# Substitutions in a minibinder against a PilZ domain protein

The target is a PilZ domain-containing protein from Thiomicrorhabdus, possibly a single domain of it, and the binder is a 70-residue minibinder.

Target sequence: MDTAIQLDSRVKTSRKVIVHGRNGQAEGELVDLSLKGVGVIVNRGAREGTELEAEFELPALGTFRVFHLLGKVTHRHNTGDQVYLTIAFNKLNDEDQAALEDFINYKNRLSRLNKKEFS

Starting design: MSERERAEEKARERMKDVLELMAYLLVALVVRLERRAKETKDEEERREYRELKRKVMEMIRLLLEYINSQ

Here is the predicted structure of the unmutated complex.
Amino acid sequence: MDTAIQLDSRVKTSRKVIVHGRNGQAEGELVDLSLKGVGVIVNRGAREGTELEAEFELPALGTFRVFHLLGKVTHRHNTGDQVYLTIAFNKLNDEDQAALEDFINYKNRLSRLNKKEFS
Amino acid sequence: MSERERAEEKARERMKDVLELMAYLLVALVVRLERRAKETKDEEERREYRELKRKVMEMIRLLLEYINSQ
């Protein structure tokens, strides 16, 4: 199941996200990301199993790109006055997967530079 | 919230995006300079790539210091 490569692919971030559901949308913070899904902090929760679309921007494949990624809530918990949600992506198309891989590679490279050469 | 406070918050969000794009591009440049230094057989050219890489890495360091101070 788990591999060293997949453990290295989860990254932290602090970016705006818009989460779209059947009954509207909520603006929140994108706090972590992998090829499997995202972690977001929003002011409105959703039940596990709920299908949501995450909309956010990342630098990938040479420019800022907007992602519209459909997924399902697989975990939730309260954090202060807000809610942390894990949204597991549905199948990614090749372009979205490549763009997410590029961003994740950038974050991993940046982390290595901080630990080895700038720390 | 006043209009000025909303405008200031929006500007901070845009600045965060600009800084992230800068970091992304500088890291991409470091990777390219590393590759060029590995590929060249000309010792002077290799030294030049490594010198540029060091300068770009210093830019990344300063950028991260700024980001972390916000």

Two binder helices meet the target. On helix 1, Lys16 hydrogen-bonds to target Ser14, Asp17 pairs with target Arg15, and Leu21 rests on target Phe64. Binder Glu20 and Tyr24 both reach target Pro59 and Tyr106, while binder Ala23, Val27 and Glu34 follow the target helix carrying Tyr106 and Arg109. On binder helix 2, Met57, Ile60, Arg61 and Leu64 cover the target's helical surface from Leu110 to Phe118.

All structures here are predicted, and every verdict on binding is computed from them rather than measured. Each mutant is compared with the baseline, the best design so far.

## Glu13Val, Asp17Ser, Ala23Pro and Val31Asn

Together, these helix 1 substitutions rank worse than the starting design. Asn31 gains a hydrogen bond to target Arg109, but Ser17 gives up the salt bridge to target Arg15, and binder Glu20 loses its hold on target Tyr106. Proline may also strain the helix, though no single change can be blamed.

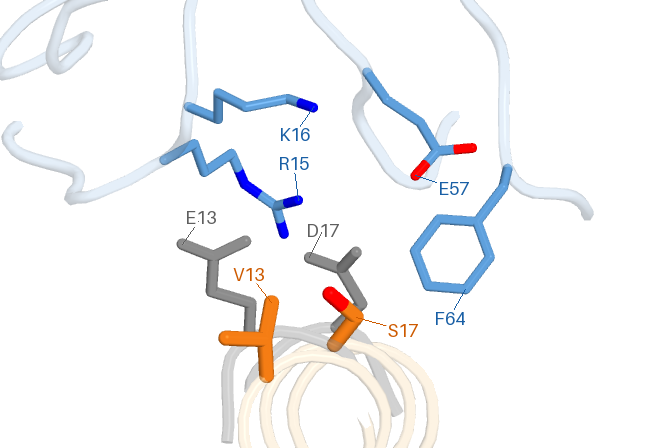
Asp17Ser and Glu13Val are shown with target Arg15, Lys16, Glu57 and Phe64, with old side chains gray, new ones orange and target residues blue. Here and below, any dashes link polar atoms that lie close in one sampled model; the text counts only contacts that most of the models share.

## Ala23Tyr

Ala23Tyr is predicted to impair binding. The alanine sits against target Tyr106, whereas the tyrosine reaches target Leu110 and hydrogen-bonds to target Asn114. The binder also docks differently, which suggests that the rigid ring does not fit the original arrangement.

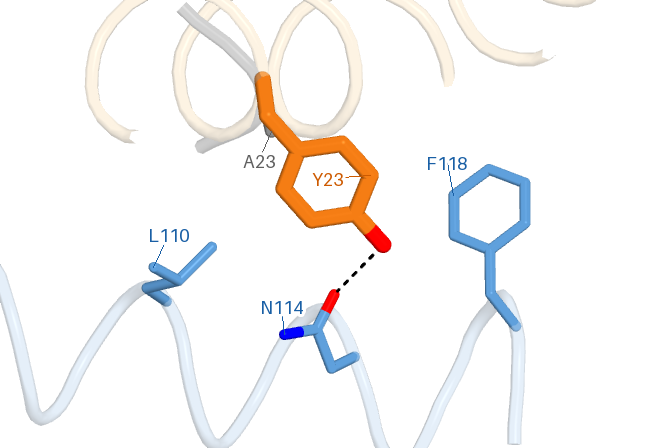
Ala23Tyr is shown near target Leu110, Asn114 and Phe118, with the old binder overlaid on the new pose.

## Val18Ile

With Val18Ile, computed binding goes up. Valine at this helix 1 position makes no consistent contact, but isoleucine, one carbon larger, reaches target Phe64. Binder Arg14 also gains contacts with target Glu57 and Phe64, while binder Glu34 loses its salt bridge. Better burial of the aromatic ring may explain the gain, and Ile18 joins the baseline.

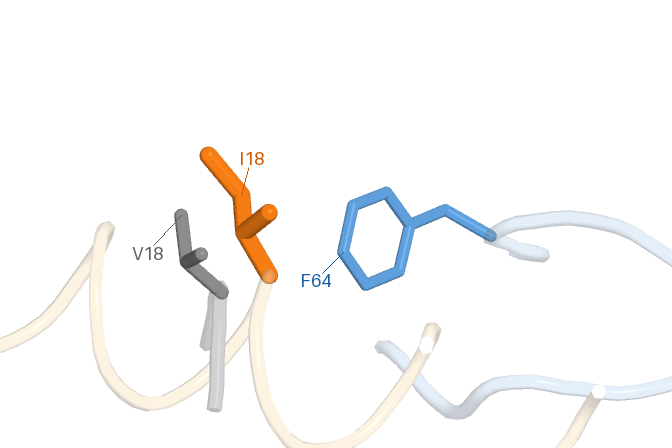
Val18Ile is shown beside target Phe64.

## Ala23Met

Ala23Met is predicted to be helpful. The baseline's alanine only grazes target Tyr106, while methionine lies against both that ring and target Leu110. A flexible hydrophobic chain can probably fill this space more easily than tyrosine can. Met23 is carried forward.

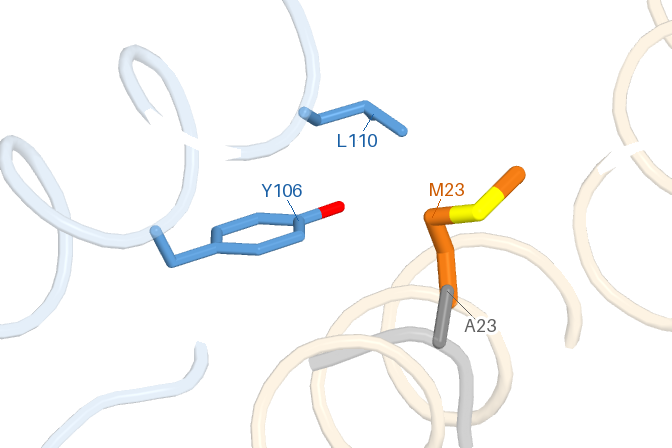
Ala23Met is shown with target Tyr106 and Leu110.

## Tyr24Met

The Tyr24Met mutant ranks far worse. Tyr24, on helix 1, hydrogen-bonds to target Asp102 and to the backbone of target loop residues Leu61 and Gly62. Methionine still touches target Pro59 and Tyr106 but makes none of these bonds, so hydrophobic bulk alone seems insufficient here.

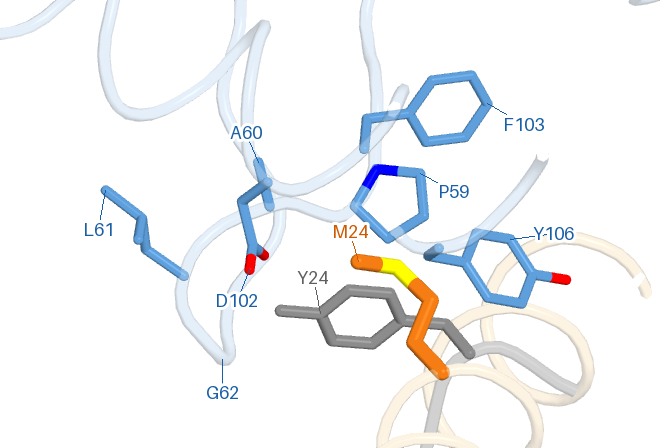
Tyr24Met is shown among target Pro59, Leu61, Gly62, Asp102 and Tyr106.

## Glu20Thr

Glu20Thr is predicted to be harmful. In the baseline, this helix 1 glutamate forms a salt bridge with target Arg15 and a hydrogen bond with target Tyr106. The shorter, neutral threonine loses both, and its packing against target Pro59 and Phe64 apparently cannot compensate.

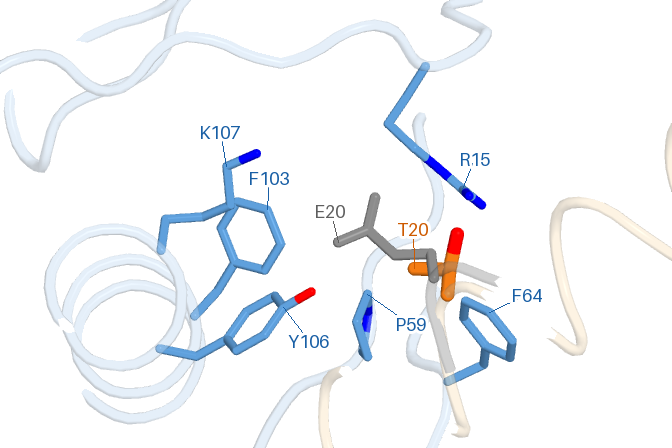
Glu20Thr is shown with target Arg15, Pro59, Phe64 and Tyr106.

## Glu20Arg

Computed binding goes down sharply with Glu20Arg. The arginine finds a hydrogen bond to the backbone of target Ser14, but puts a positive charge beside target Arg15. Binder Lys16 loses its own bond to that backbone, and binder Asp17 loses its salt bridge. Turning attraction into repulsion likely explains why this costs more than threonine.

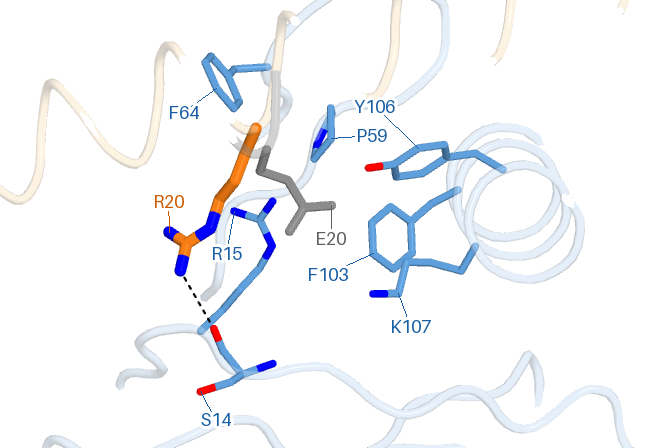
Glu20Arg is shown near target Ser14, Arg15, Tyr106 and Lys107.

## Val31Tyr

Val31Tyr is predicted to improve binding. Valine, further along helix 1, touches only target Arg109, while tyrosine spans target Arg109 and Leu113. Binder Val27 and Val30 now meet that leucine too. The broad ring plausibly completes a nonpolar patch against the target helix, and this mutant becomes the baseline.

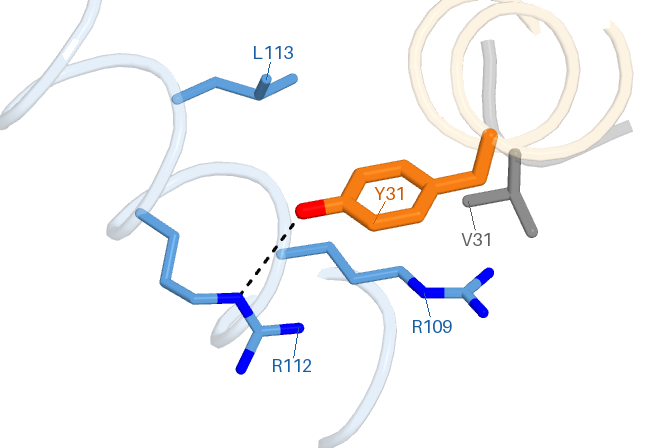
Val31Tyr is shown with target Arg109, Arg112 and Leu113.

## Glu20Gln

The Glu20Gln mutant is predicted to bind worse. Glutamine has nearly the shape of glutamate, yet the salt bridge to target Arg15 and the hydrogen bond to target Tyr106 give way to glancing contacts. This points to the negative charge as the feature that matters.

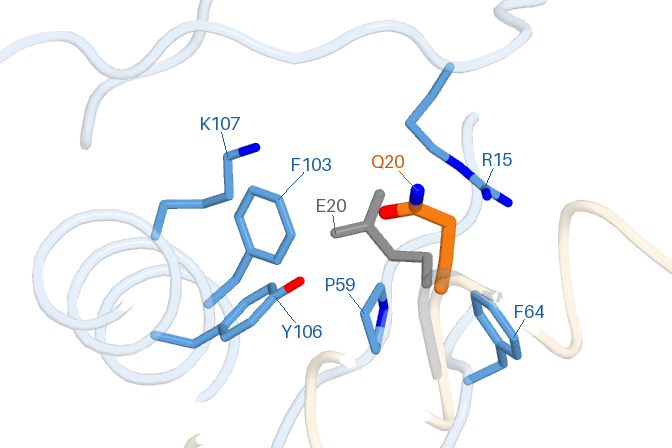
Glu20Gln is shown among target Arg15, Pro59, Phe64 and Tyr106.

## Met57Ile

Met57Ile, on helix 2, is predicted to be harmless but brings no gain. Isoleucine keeps the contacts with target Glu117 and Phe118 and drops the one with target Leu113, which seems dispensable for this position. The baseline keeps methionine.

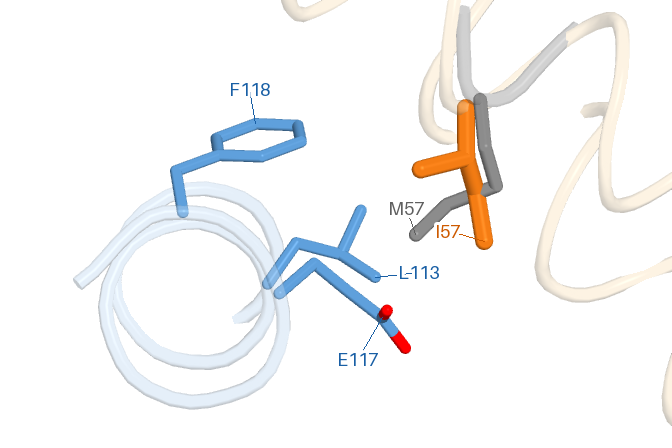
Met57Ile is shown with target Leu113, Glu117 and Phe118.

## Leu21Phe

Leu21Phe leaves computed binding about the same. The helix 1 leucine touches only target Phe64, and phenylalanine adds target Pro59, Gly62 and Thr63. Binder Glu20 also gains a salt bridge to target Lys107. The contacts do not explain why this brings no benefit, and Leu21 stays.

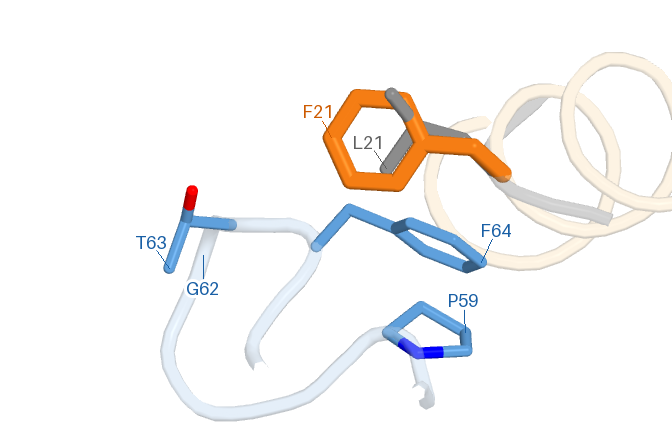
Leu21Phe is shown beside target Pro59, Gly62, Thr63 and Phe64.

## Leu21Pro

Leu21Pro ranks worse. Proline still meets target Phe64, but binder Asp17 no longer does, and binder Lys16 loses its bond to the backbone of target Ser14. Proline lacks the amide hydrogen that a helix relies on, so it may distort the preceding turn.

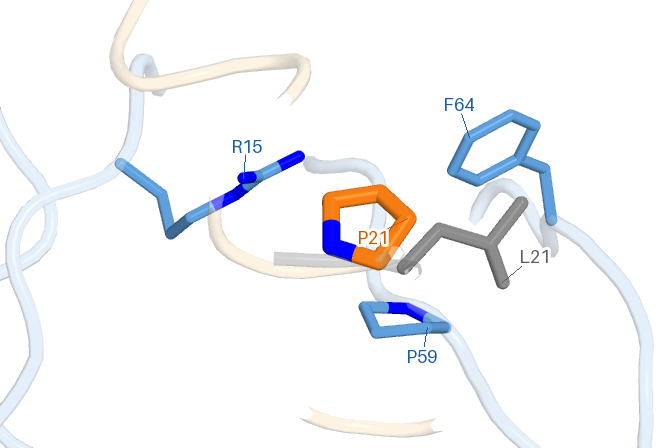
Leu21Pro is shown with target Arg15, Pro59 and Phe64.

## Asp17Ala, Met57Leu, Leu64Glu and Ile67Tyr

This mutant is predicted to bind better, and all four substitutions enter the baseline. Ala17 stays against target Phe64, giving up the salt bridge to target Arg15 but removing a negative charge near target Glu57. Binder Glu13 now pairs with that arginine and bonds to the backbone of target Lys16.

On helix 2, Leu57 keeps methionine's partners. Glu64 retains target Leu110 and trades contact with target Phe118 for a hydrogen bond to target Asn114. Tyr67 lies against target Arg15, where isoleucine has no consistent partner. Relief of repulsion and a wider interface may both help, but their shares cannot be separated.

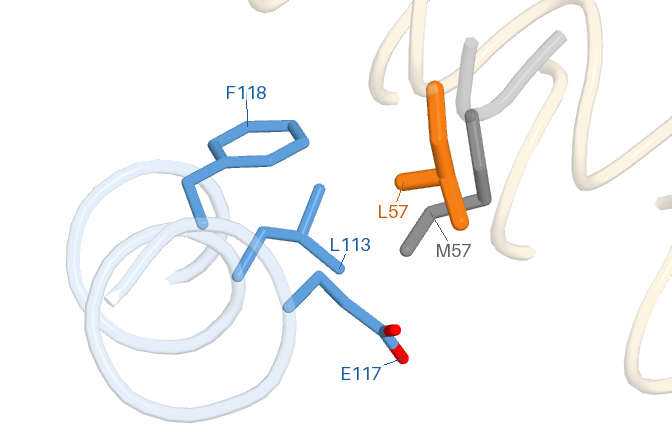
Met57Leu is shown with target Leu113, Glu117 and Phe118.

## Glu20Ala

Glu20Ala is predicted to be very harmful. The glutamate now bridges target Arg15 and Lys107 while bonding to target Tyr106, and alanine can do none of this. Binder Glu13 also loses its contacts with target Arg15 and Lys16, suggesting that Glu20 supports a larger polar network.

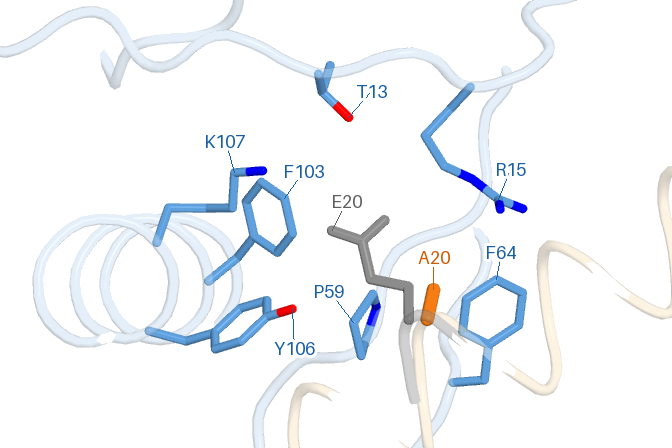
Glu20Ala is shown among target Arg15, Phe103, Tyr106 and Lys107.

## Val30Ala

Val30Ala ranks about level with the baseline. The helix 1 valine rests on target Leu113, which alanine hardly reaches. Binder Val27, Tyr31 and Leu57 also cover that leucine, perhaps making the loss tolerable. Valine is retained.

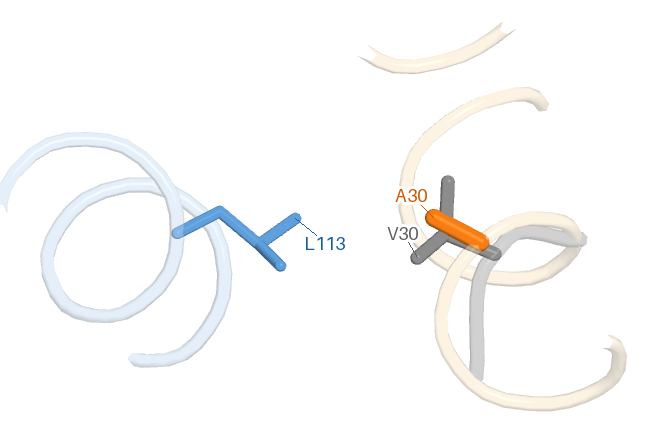
Val30Ala is shown beside target Leu113.

## Ala17Trp, Tyr24Trp, Val30Tyr and Tyr31Gln

With these helix 1 substitutions, the design is predicted to bind far worse. Trp24 keeps the hydrogen bond to target Asp102 but loses those to the target loop backbone, and Gln31 lets go of target Leu113, which Tyr30 still touches. Trp17 adds contact with target Glu57, while binder Glu13 loses its partners. The missing loop bonds echo Tyr24Met, although any of the changes could contribute.

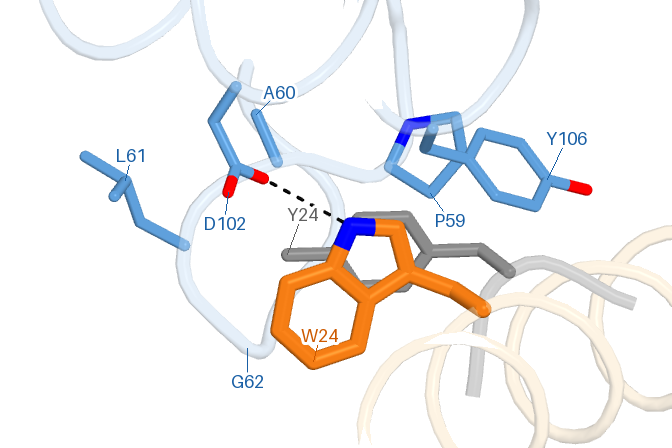
Tyr24Trp is shown among target Pro59, Leu61, Gly62, Asp102 and Tyr106.

## The resulting design

The best design carries Asp17Ala, Val18Ile, Ala23Met, Val31Tyr, Met57Leu, Leu64Glu and Ile67Tyr. It ranks far better than the start, and its interface is predicted with confidence.

Final sequence: MSERERAEEKARERMKAILELMMYLLVALVYRLERRAKETKDEEERREYRELKRKVLEMIRLLEEYYNSQ

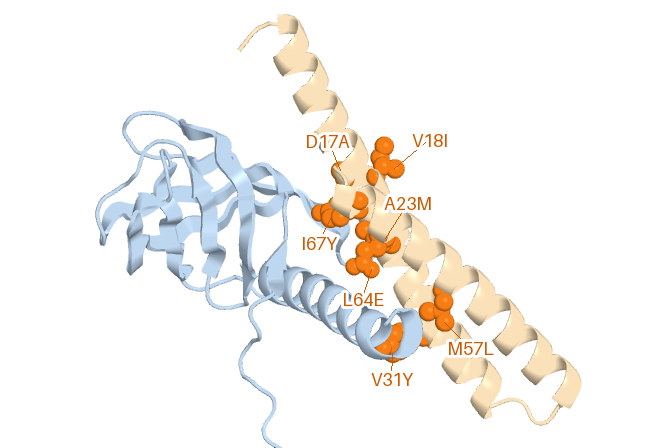
The whole complex is shown with the target pale blue, the binder pale orange and the side chains that differ from the start as orange spheres.

## What this target wants from a binder

The predictions favor two anchors on binder helix 1. Position 20 wants glutamate, which engages target Arg15, Tyr106 and Lys107 and outranks every replacement tried. Position 24 favors tyrosine, which combines ring packing with hydrogen bonds to target Asp102 and the loop backbone.

Around these anchors, the models favor somewhat larger hydrophobic or aromatic side chains: Ile18 near target Phe64 (although that contact does not persist in the final model), Met23 on target Tyr106, and Tyr31 across target Arg109 and Leu113. Binder Ala17, Leu57, Glu64 and Tyr67 are supported only as a set, and positions 21, 30 and 57 tolerate some nonpolar alternatives.

The predictions argue against a neutral or positive residue at binder position 20, losing the loop hydrogen bonds at 24, a tyrosine ring at 23, and proline within helix 1.